Editing a nanobody against a RodZ-like domain

The target is a cytoskeleton protein RodZ-like C-terminal domain-containing protein from unclassified Candidatus Rokubacteria.

Target sequence: MAAVTSPYHLVARVSEPTWIRVRTEDGRLSEETIPAGQVREWVSNGPFVLTIGNAGGVSFELNGRVLPALGPSGAVISRLVLPPQQ

Starting nanobody, numbered sequentially along the chain: QVQLQESGGGLVQAGGSLRLSCAASGRTSSIFATGWFRQAPGKEREFVTAIIYDDDSTNYADSVKGRFTISRDNAKNTAYLQMNSLKPEDTAVYYCAGYVWDEDSPNPFRIYWGQGTQVTVSS

Modelled complex:
Amino acid sequence: MAAVTSPYHLVARVSEPTWIRVRTEDGRLSEETIPAGQVREWVSNGPFVLTIGNAGGVSFELNGRVLPALGPSGAVISRLVLPPQQ
Amino acid sequence: QVQLQESGGGLVQAGGSLRLSCAASGRTSSIFATGWFRQAPGKEREFVTAIIYDDDSTNYADSVKGRFTISRDNAKNTAYLQMNSLKPEDTAVYYCAGYVWDEDSPNPFRIYWGQGTQVTVSS
């Protein structure tokens, strides 16, 4: 499988109710509290900036590659940039 | 390749404090977050805390909030876990995890783990 390249396809698979904010590099913004069992997708030519209200209630994939969990249920991640810069 | 080395574990009485260190070497610029996990006998490894390097934001498991603090020193490629007000239920092997993004790899998201350091809290 090739390395992740633009355009970026971000998928969120929600297992517990989770508030998610997604900002694209061009300034588009999506905010939603997503019910358990739902899936959301975003596409961007640049990195995503995420805020996650329930880190343990959601699994992210970037171009099919699963992001390891960065917190348990109820944990807030205030800023996560995908793909990470540097 | 990233290598992680924990230190600072040991035996301590309840109410005491310890500071764990996680020194990273190798391709340390590819690390975007560091986490601490722990595993007690007969239990699965559980999340304790993480720090995200972009803005140094942190998150904590409920069981350690207010007692444990994660920090890092970027110049030394080292993350720390300050553990205060220790309880017998904090007894575990503590592992640091380096979250790596390597865009040149077919599997660009990786976690590298240290060897673990034992923390034992006696009453």
């Amino acid at each position: 499988m090739a390395a992740v390249t633009s355009p970026y396809h971000l998928v969120a698979r929600v297992s517990e109710p989770t508030w998610i904010r997604v900002r694209t590099e061009d300034g588009r913004l999506s905010e939603e509290t997503i019910p358990a069992g739902q899936v959301r997708e975003w596409v961007s030519n640049g990195p995503f900036v995420l805020t996650i209200g329930n880190a343990g209630g959601v699994s992210f994939e970037l171009n099919g590659r699963v992001l390891p969990a960065l917190g348990p249920s109820g944990a807030v991640i205030s800023r996560l940039v995908l793909p990470p810069q540097q | 390749q990233v290598q992680l080395q924990e230190s600072g574990g040991g035996l301590v009485q309840a109410g005491g404090s310890l500071r764990l260190s996680c020194a990273a070497s190798g391709r340390t610029s590819s690390i975007f977050a560091t986490g601490w996990f722990r595993q007690a006998p007969g239990k699965e490894r559980e999340f304790v805390t993480a720090i995200i390097y972009d803005d140094d934001s942190t998150n904590y498991a409920d069981s350690v909030k207010g007692r444990f603090t994660i920090s890092r020193d970027n110049a030394k490629n080292t993350a720390y876990l300050q553990m205060n007000s220790l309880k017998p239920e904090d007894t575990a092997v503590y592992y640091c995890a380096g979250y790596v993004w390597d865009e040149d790899s077919p599997n660009p998201f990786r976690i590298y783990w240290g060897q673990g350091t034992q923390v034992t809290v006696s009453s």

All structures and binding effects here come from computation, not from measurement.

Round 1. If the binder were built with Asp54→Gly in CDR2, would it beat the starting design?

Result: Most likely, yes. Asp54 forms a salt bridge with target Arg79 and rests against Val81, while glycine makes no lasting contact. The contacts do not explain the predicted gain, though glycine may let the loop bend more comfortably. This variant becomes the baseline, the best design so far.

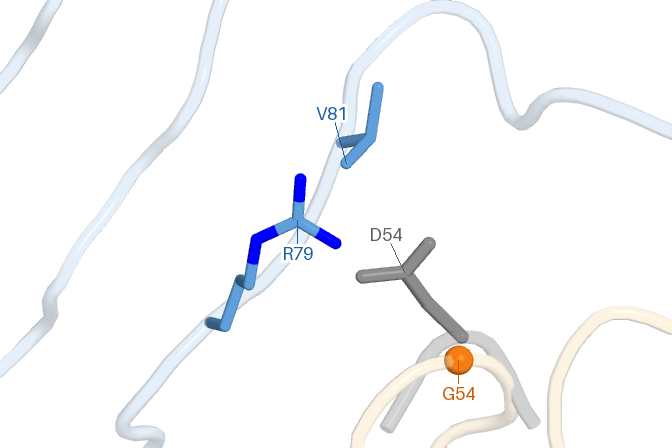
Asp54→Gly near target Arg79 and Val81, with the old side chain gray, the new one orange and target residues blue. Each close-up shows one of several predicted models, with close polar atoms joined by dashes; the text counts only contacts that most of the models share.

Round 2. True or false: with Asn59→Asp in CDR2, the binder no longer binds as well as the baseline.

Result: True, predicted binding is far weaker. Asn59 hydrogen-bonds to the backbone of target Leu70 and touches Ala75, whereas the variant has no reliable placement. Aspartate lacks asparagine's hydrogen-bond donor, which may matter in this baseline's particular arrangement. The edit is dropped.

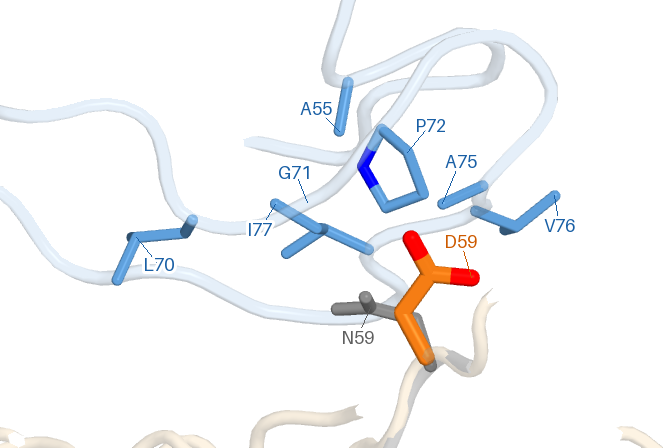
Asn59→Asp laid onto the earlier pose, near target Leu70, Ala75 and Val76.

Round 3. What is the verdict on Asn107→Leu in CDR3?

Result: Detrimental, by prediction. Neither side chain stays in touch with the target, so the contacts offer no explanation. Asn107 is retained.

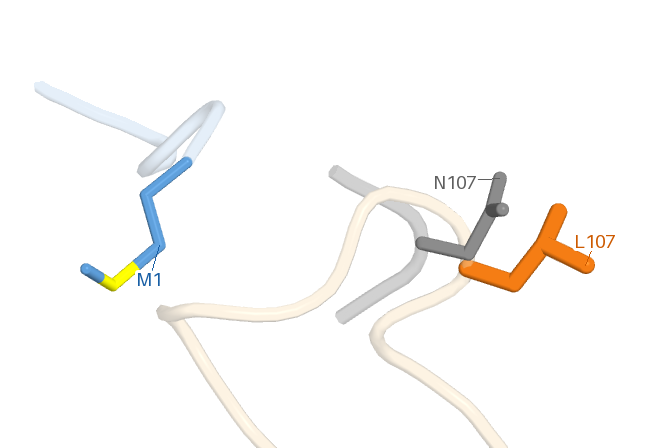
Asn107→Leu with target Met1.

Round 4. Is the binder improved by Phe109→Met in CDR3?

Result: It appears not; modelled binding worsens sharply. Phe109 lies against the target's Arg65 to Pro68 loop, Leu82 and Pro84. Methionine reaches only Leu67, Pro68 and Leu70, and the binder shifts, losing its Asp55 contact with target Arg79. A flexible chain probably cannot fill this largely hydrophobic site as the flat ring does. Phe109 stays.

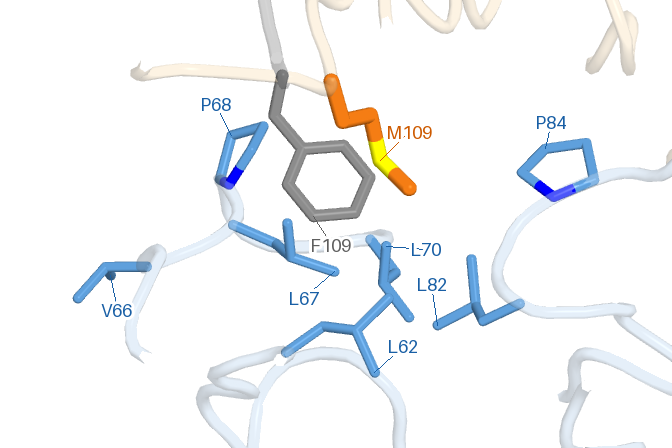
Phe109→Met among target Leu67, Pro68, Leu70, Leu82 and Pro84.

Round 5. Judge the Ser57→Tyr variant in CDR2: does binding drop?

Result: Yes, it is predicted to drop steeply. Serine only grazes target Ser78 and Arg79, while tyrosine presses against both. The binder moves, gaining framework contacts but losing the hydrogen bond from its Tyr99 to the backbone of target Ala69. The ring may be too bulky to sit beside this target strand, and the baseline stands.

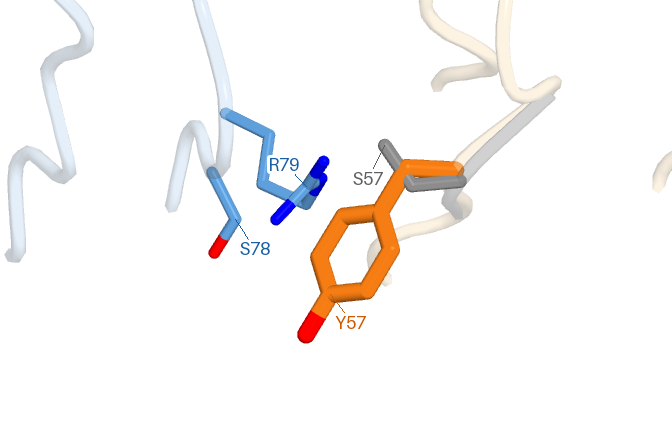
Ser57→Tyr beside target Ser78 and Arg79, with the old binder laid onto the new pose.

Round 6. Would a binder carrying Phe109→Ile outdo the baseline?

Result: Probably not; it is expected to fall far short. Phenylalanine's broad contact with the target gives way to an uncertain binding position. Isoleucine is hydrophobic too, which suggests that the site also demands the right shape. The edit is discarded.

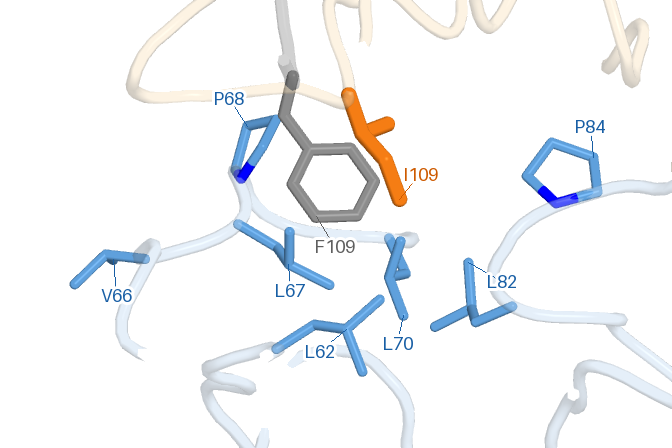
Phe109→Ile near target Leu67, Pro68, Leu82 and Pro84.

Round 7. True or false: Phe109→Pro leaves the binder weaker than the baseline.

Result: True, and by a wide computed margin. Proline keeps target Arg65 and Pro68 but loses Val66, Leu67, Leu82 and Pro84, presumably because its small ring cannot reach them. Binder Trp101 picks up Leu67, apparently too little to compensate. The baseline is unchanged.

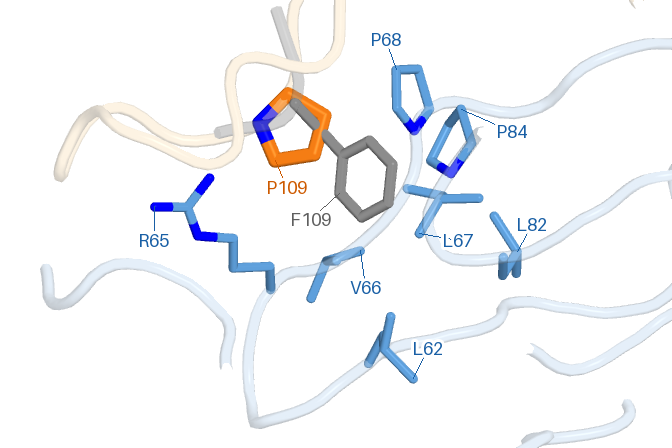
Phe109→Pro with target Arg65, Leu67, Pro68 and Leu82.

Round 8. How does Pro106→Ile in CDR3 rate?

Result: Neutral, as modelled. Proline's contact with target Met1 disappears, but the hydrogen bond to target Arg65 survives. That bond comes from the binder's backbone, which may be why the side chain matters little. Pro106 remains.

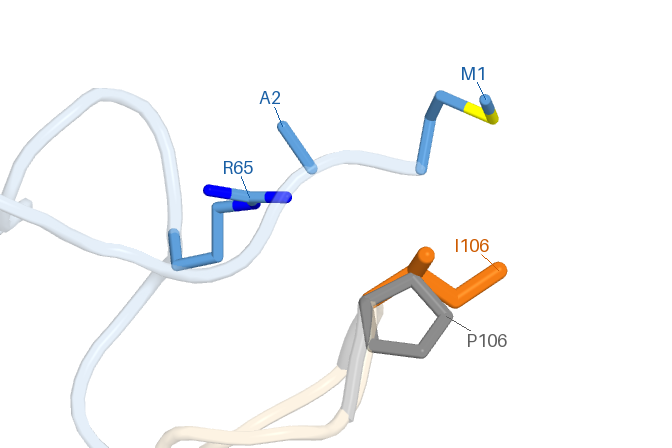
Pro106→Ile near target Met1, Ala2 and Arg65.

Round 9. Does Tyr99→Lys in CDR3 improve the binder?

Result: It appears not; predicted binding is much worse. Tyr99 sits against target Pro68 and Leu70 and hydrogen-bonds to the Ala69 backbone. With lysine, no convincing complex emerges. A flexible, charged chain is probably a poor substitute for a ring on this nonpolar loop, and Tyr99 is kept.

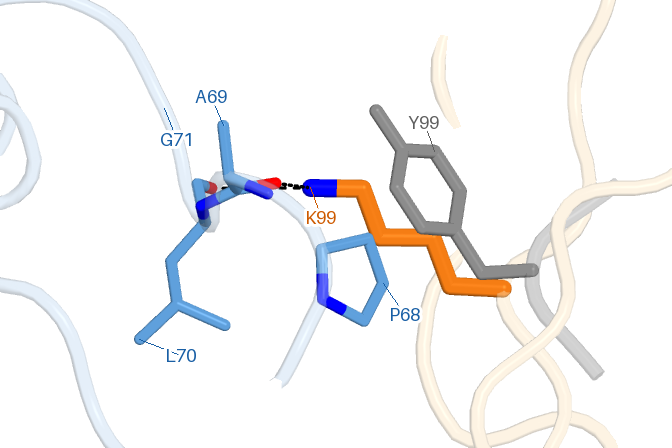
Tyr99→Lys beside target Pro68, Ala69 and Leu70.

Round 10. With Ser57→Phe, does binding to the target fall?

Result: Yes, in the model it falls, though less than with tyrosine. Where serine skims target Ser78 and Arg79, phenylalanine lies along Val76, Ile77 and Ser78. Both rings add contact yet fare worse, suggesting that this position suits something small. Ser57 stays.

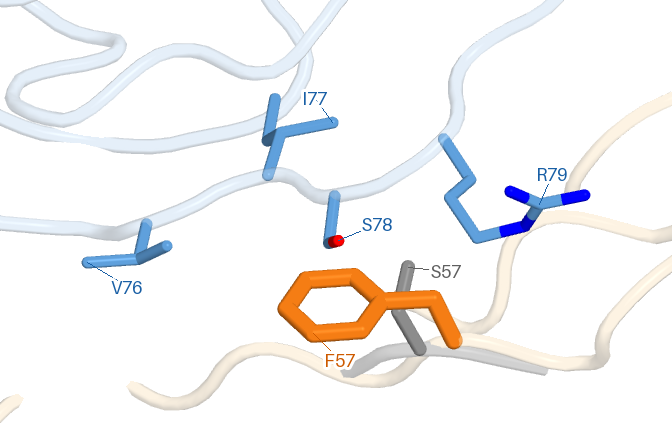
Ser57→Phe along target Val76, Ile77, Ser78 and Arg79.

Round 11. Built with both Tyr99→Met and Phe109→Trp, would the binder surpass the baseline?

Result: Probably not; the prediction puts it far behind. The two original rings flank target Pro68, and without them the binder finds no dependable pose. Methionine lacks tyrosine's hydroxyl and tryptophan may be oversized, but their effects cannot be separated. Neither is adopted.

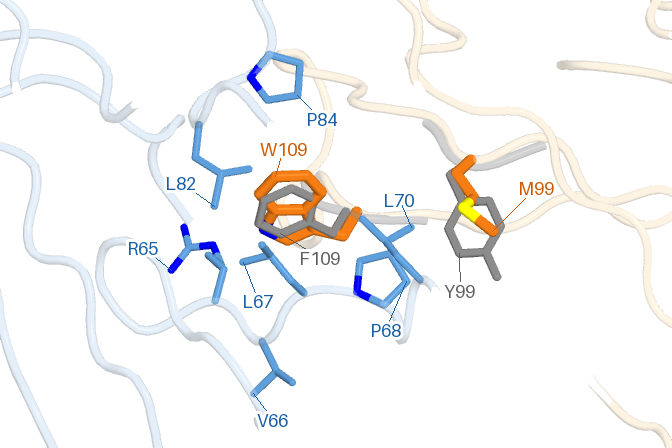
Tyr99→Met and Phe109→Trp around target Leu67, Pro68, Leu70 and Leu82.

Round 12. True or false: with Ala50→Val in CDR2 and Trp101→Phe in CDR3, the binder falls behind the baseline.

Result: False; it is predicted to bind better. Valine, like alanine, only brushes target Leu70. Phe101 keeps tryptophan's contacts with target Val4, Pro83 and Pro84 but gives up Leu62. Binder Glu103 gains a backbone-to-backbone hydrogen bond with target Ala3, while Tyr99 loses its bond to Ala69. The smaller ring may let CDR3 settle closer to the target's N-terminus, but neither edit can be credited alone. Both enter the baseline.

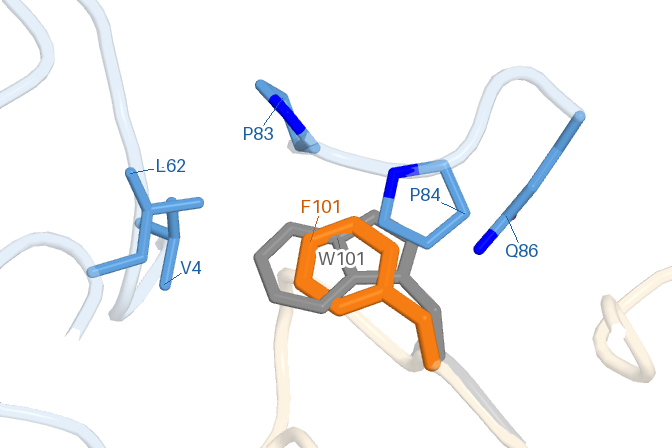
Trp101→Phe among target Val4, Leu62, Pro83 and Pro84.

Round 13. What is the verdict on Asn59→Asp, made on this new baseline?

Result: Beneficial, by prediction. Asn59 now touches only target Ala75, with no bond to Leu70 to lose. Aspartate keeps Ala75, adds Val76 and hydrogen-bonds to the Val76 backbone. CDR2 also engages the neighboring target strand: Ile52 meets Leu80, Asp55 forms a salt bridge with Arg79, and Ser57 bonds to the Ser78 backbone. Binder Phe32 loses target Leu70. The reversal from round 2 suggests that the edits at 50 and 101 changed this position's surroundings. Asp59 is carried forward.

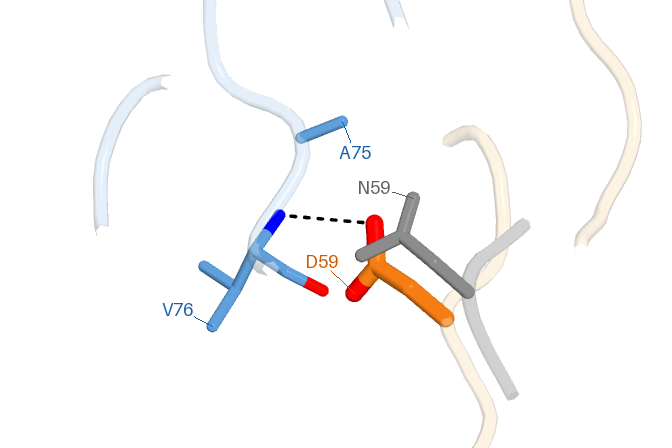
Asn59→Asp beside target Ala75 and Val76.

Round 14. Is the binder better for Phe109→Asp?

Result: It appears not; computed binding deteriorates badly. Phe109, which now also reaches target Leu62, is replaced by a short, charged side chain, and the pose becomes unreliable. Burying a carboxylate among leucines and prolines is likely costly, even with target Arg65 nearby. The edit is rejected.

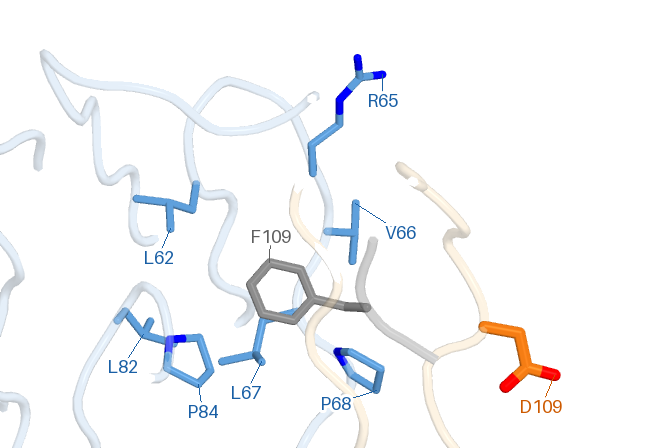
Phe109→Asp laid onto the earlier pose, among target Leu62, Arg65, Leu67 and Leu82.

Round 15. Judge Ser30→Tyr in CDR1: does binding decline?

Result: No, it is expected to hold steady. Tyrosine rests on target Gln86, which serine hardly reaches, while binder Pro108 loses target Ala3. Contact with the target's last residue, probably a mobile one, seems worth little. Ser30 remains.

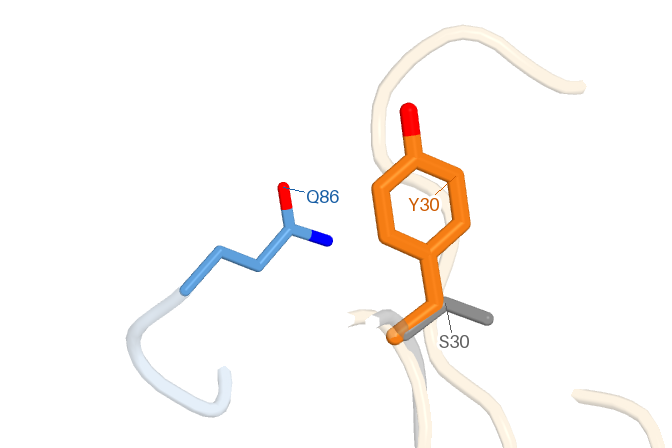
Ser30→Tyr next to target Gln86.

Round 16. Would an Asp59→Ser variant beat the baseline?

Result: Probably not; they are predicted to be even. Serine loses aspartate's packing against target Ala75 and Val76 but preserves the hydrogen bond to the Val76 backbone. That bond may therefore count for more than the charge. Asp59 is kept.

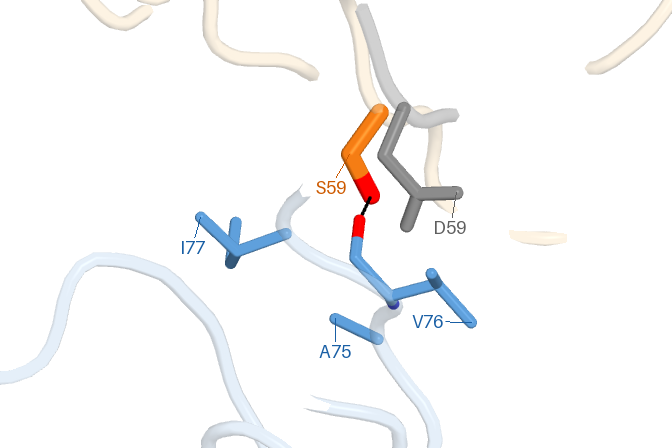
Asp59→Ser near target Ala75, Val76 and Ile77.

Round 17. True or false: with Ile31→Thr in CDR1 and Ile52→Met in CDR2, the binder no longer matches the baseline.

Result: True, modelled binding is far poorer. Thr31 loses isoleucine's faint contact with target Gln86, and Met52 keeps target Leu80 but loses Ile77. Binder Phe32 parts from target Leu67 and Leu80, and Ser57 loses its bond to Ser78. Position 52 is the likelier cause, being more involved in the interface, but the pairing leaves this unproven. Both edits are dropped.

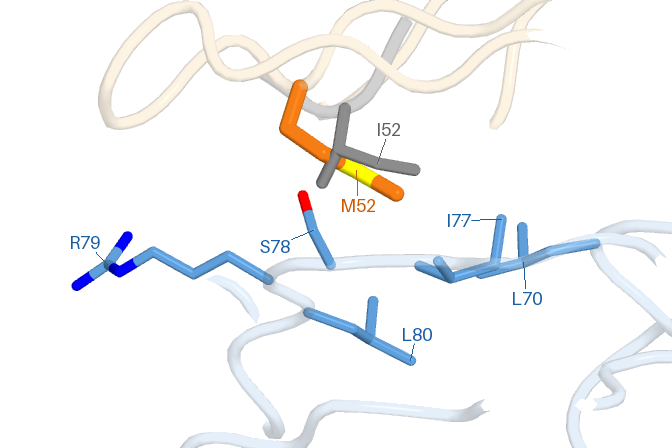
Ile52→Met beside target Ile77, Ser78, Arg79 and Leu80.

Which design is best overall? It is the one from round 13, carrying Ala50→Val, Asp54→Gly, Asn59→Asp and Trp101→Phe. It has a confidently modelled interface and is predicted to bind far better than the start.

Final sequence: QVQLQESGGGLVQAGGSLRLSCAASGRTSSIFATGWFRQAPGKEREFVTVIIYGDDSTDYADSVKGRFTISRDNAKNTAYLQMNSLKPEDTAVYYCAGYVFDEDSPNPFRIYWGQGTQVTVSS

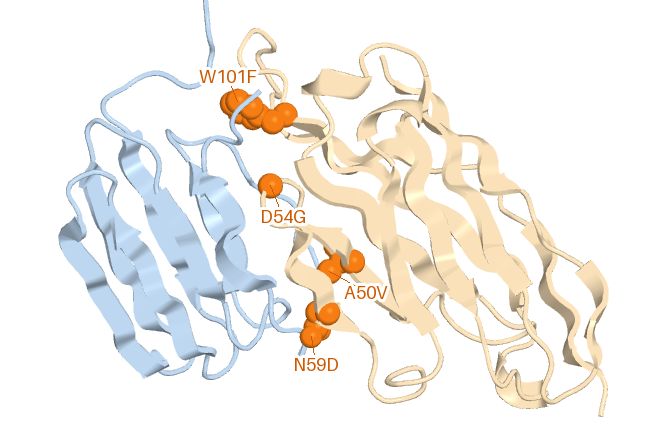
The final complex, with the target pale blue, the binder pale orange and the side chains that differ from the start as orange spheres.

What does this target want from a binder? The predictions favor aromatic rings in CDR3 on its hydrophobic surface. Phe109 has the strongest support, covering target Leu62, the Arg65 to Pro68 loop, Leu82 and Pro84. Tyr99 lies on target Leu70, and Phe101, introduced together with Val50, meets Val4, Pro83 and Pro84. Further nonpolar contact comes from binder Phe32 and Ile52 around target Leu80, and from framework Phe47 on target Gly71 and Pro72.

Along the target's Val76 to Arg79 stretch, the predictions favor small polar side chains. Binder Ser57 and either aspartate or serine at 59 bond to the target backbone, and Asp55 pairs with Arg79, while 54 does better as glycine. The preference at 59 depends on the rest of the binder. Extra bulk at 30 and isoleucine at 106 bring no predicted gain, and the predictions argue against rings at 57, lysine at 99, leucine at 107, the Thr31 and Met52 pair, and smaller, flexible or charged replacements for Phe109.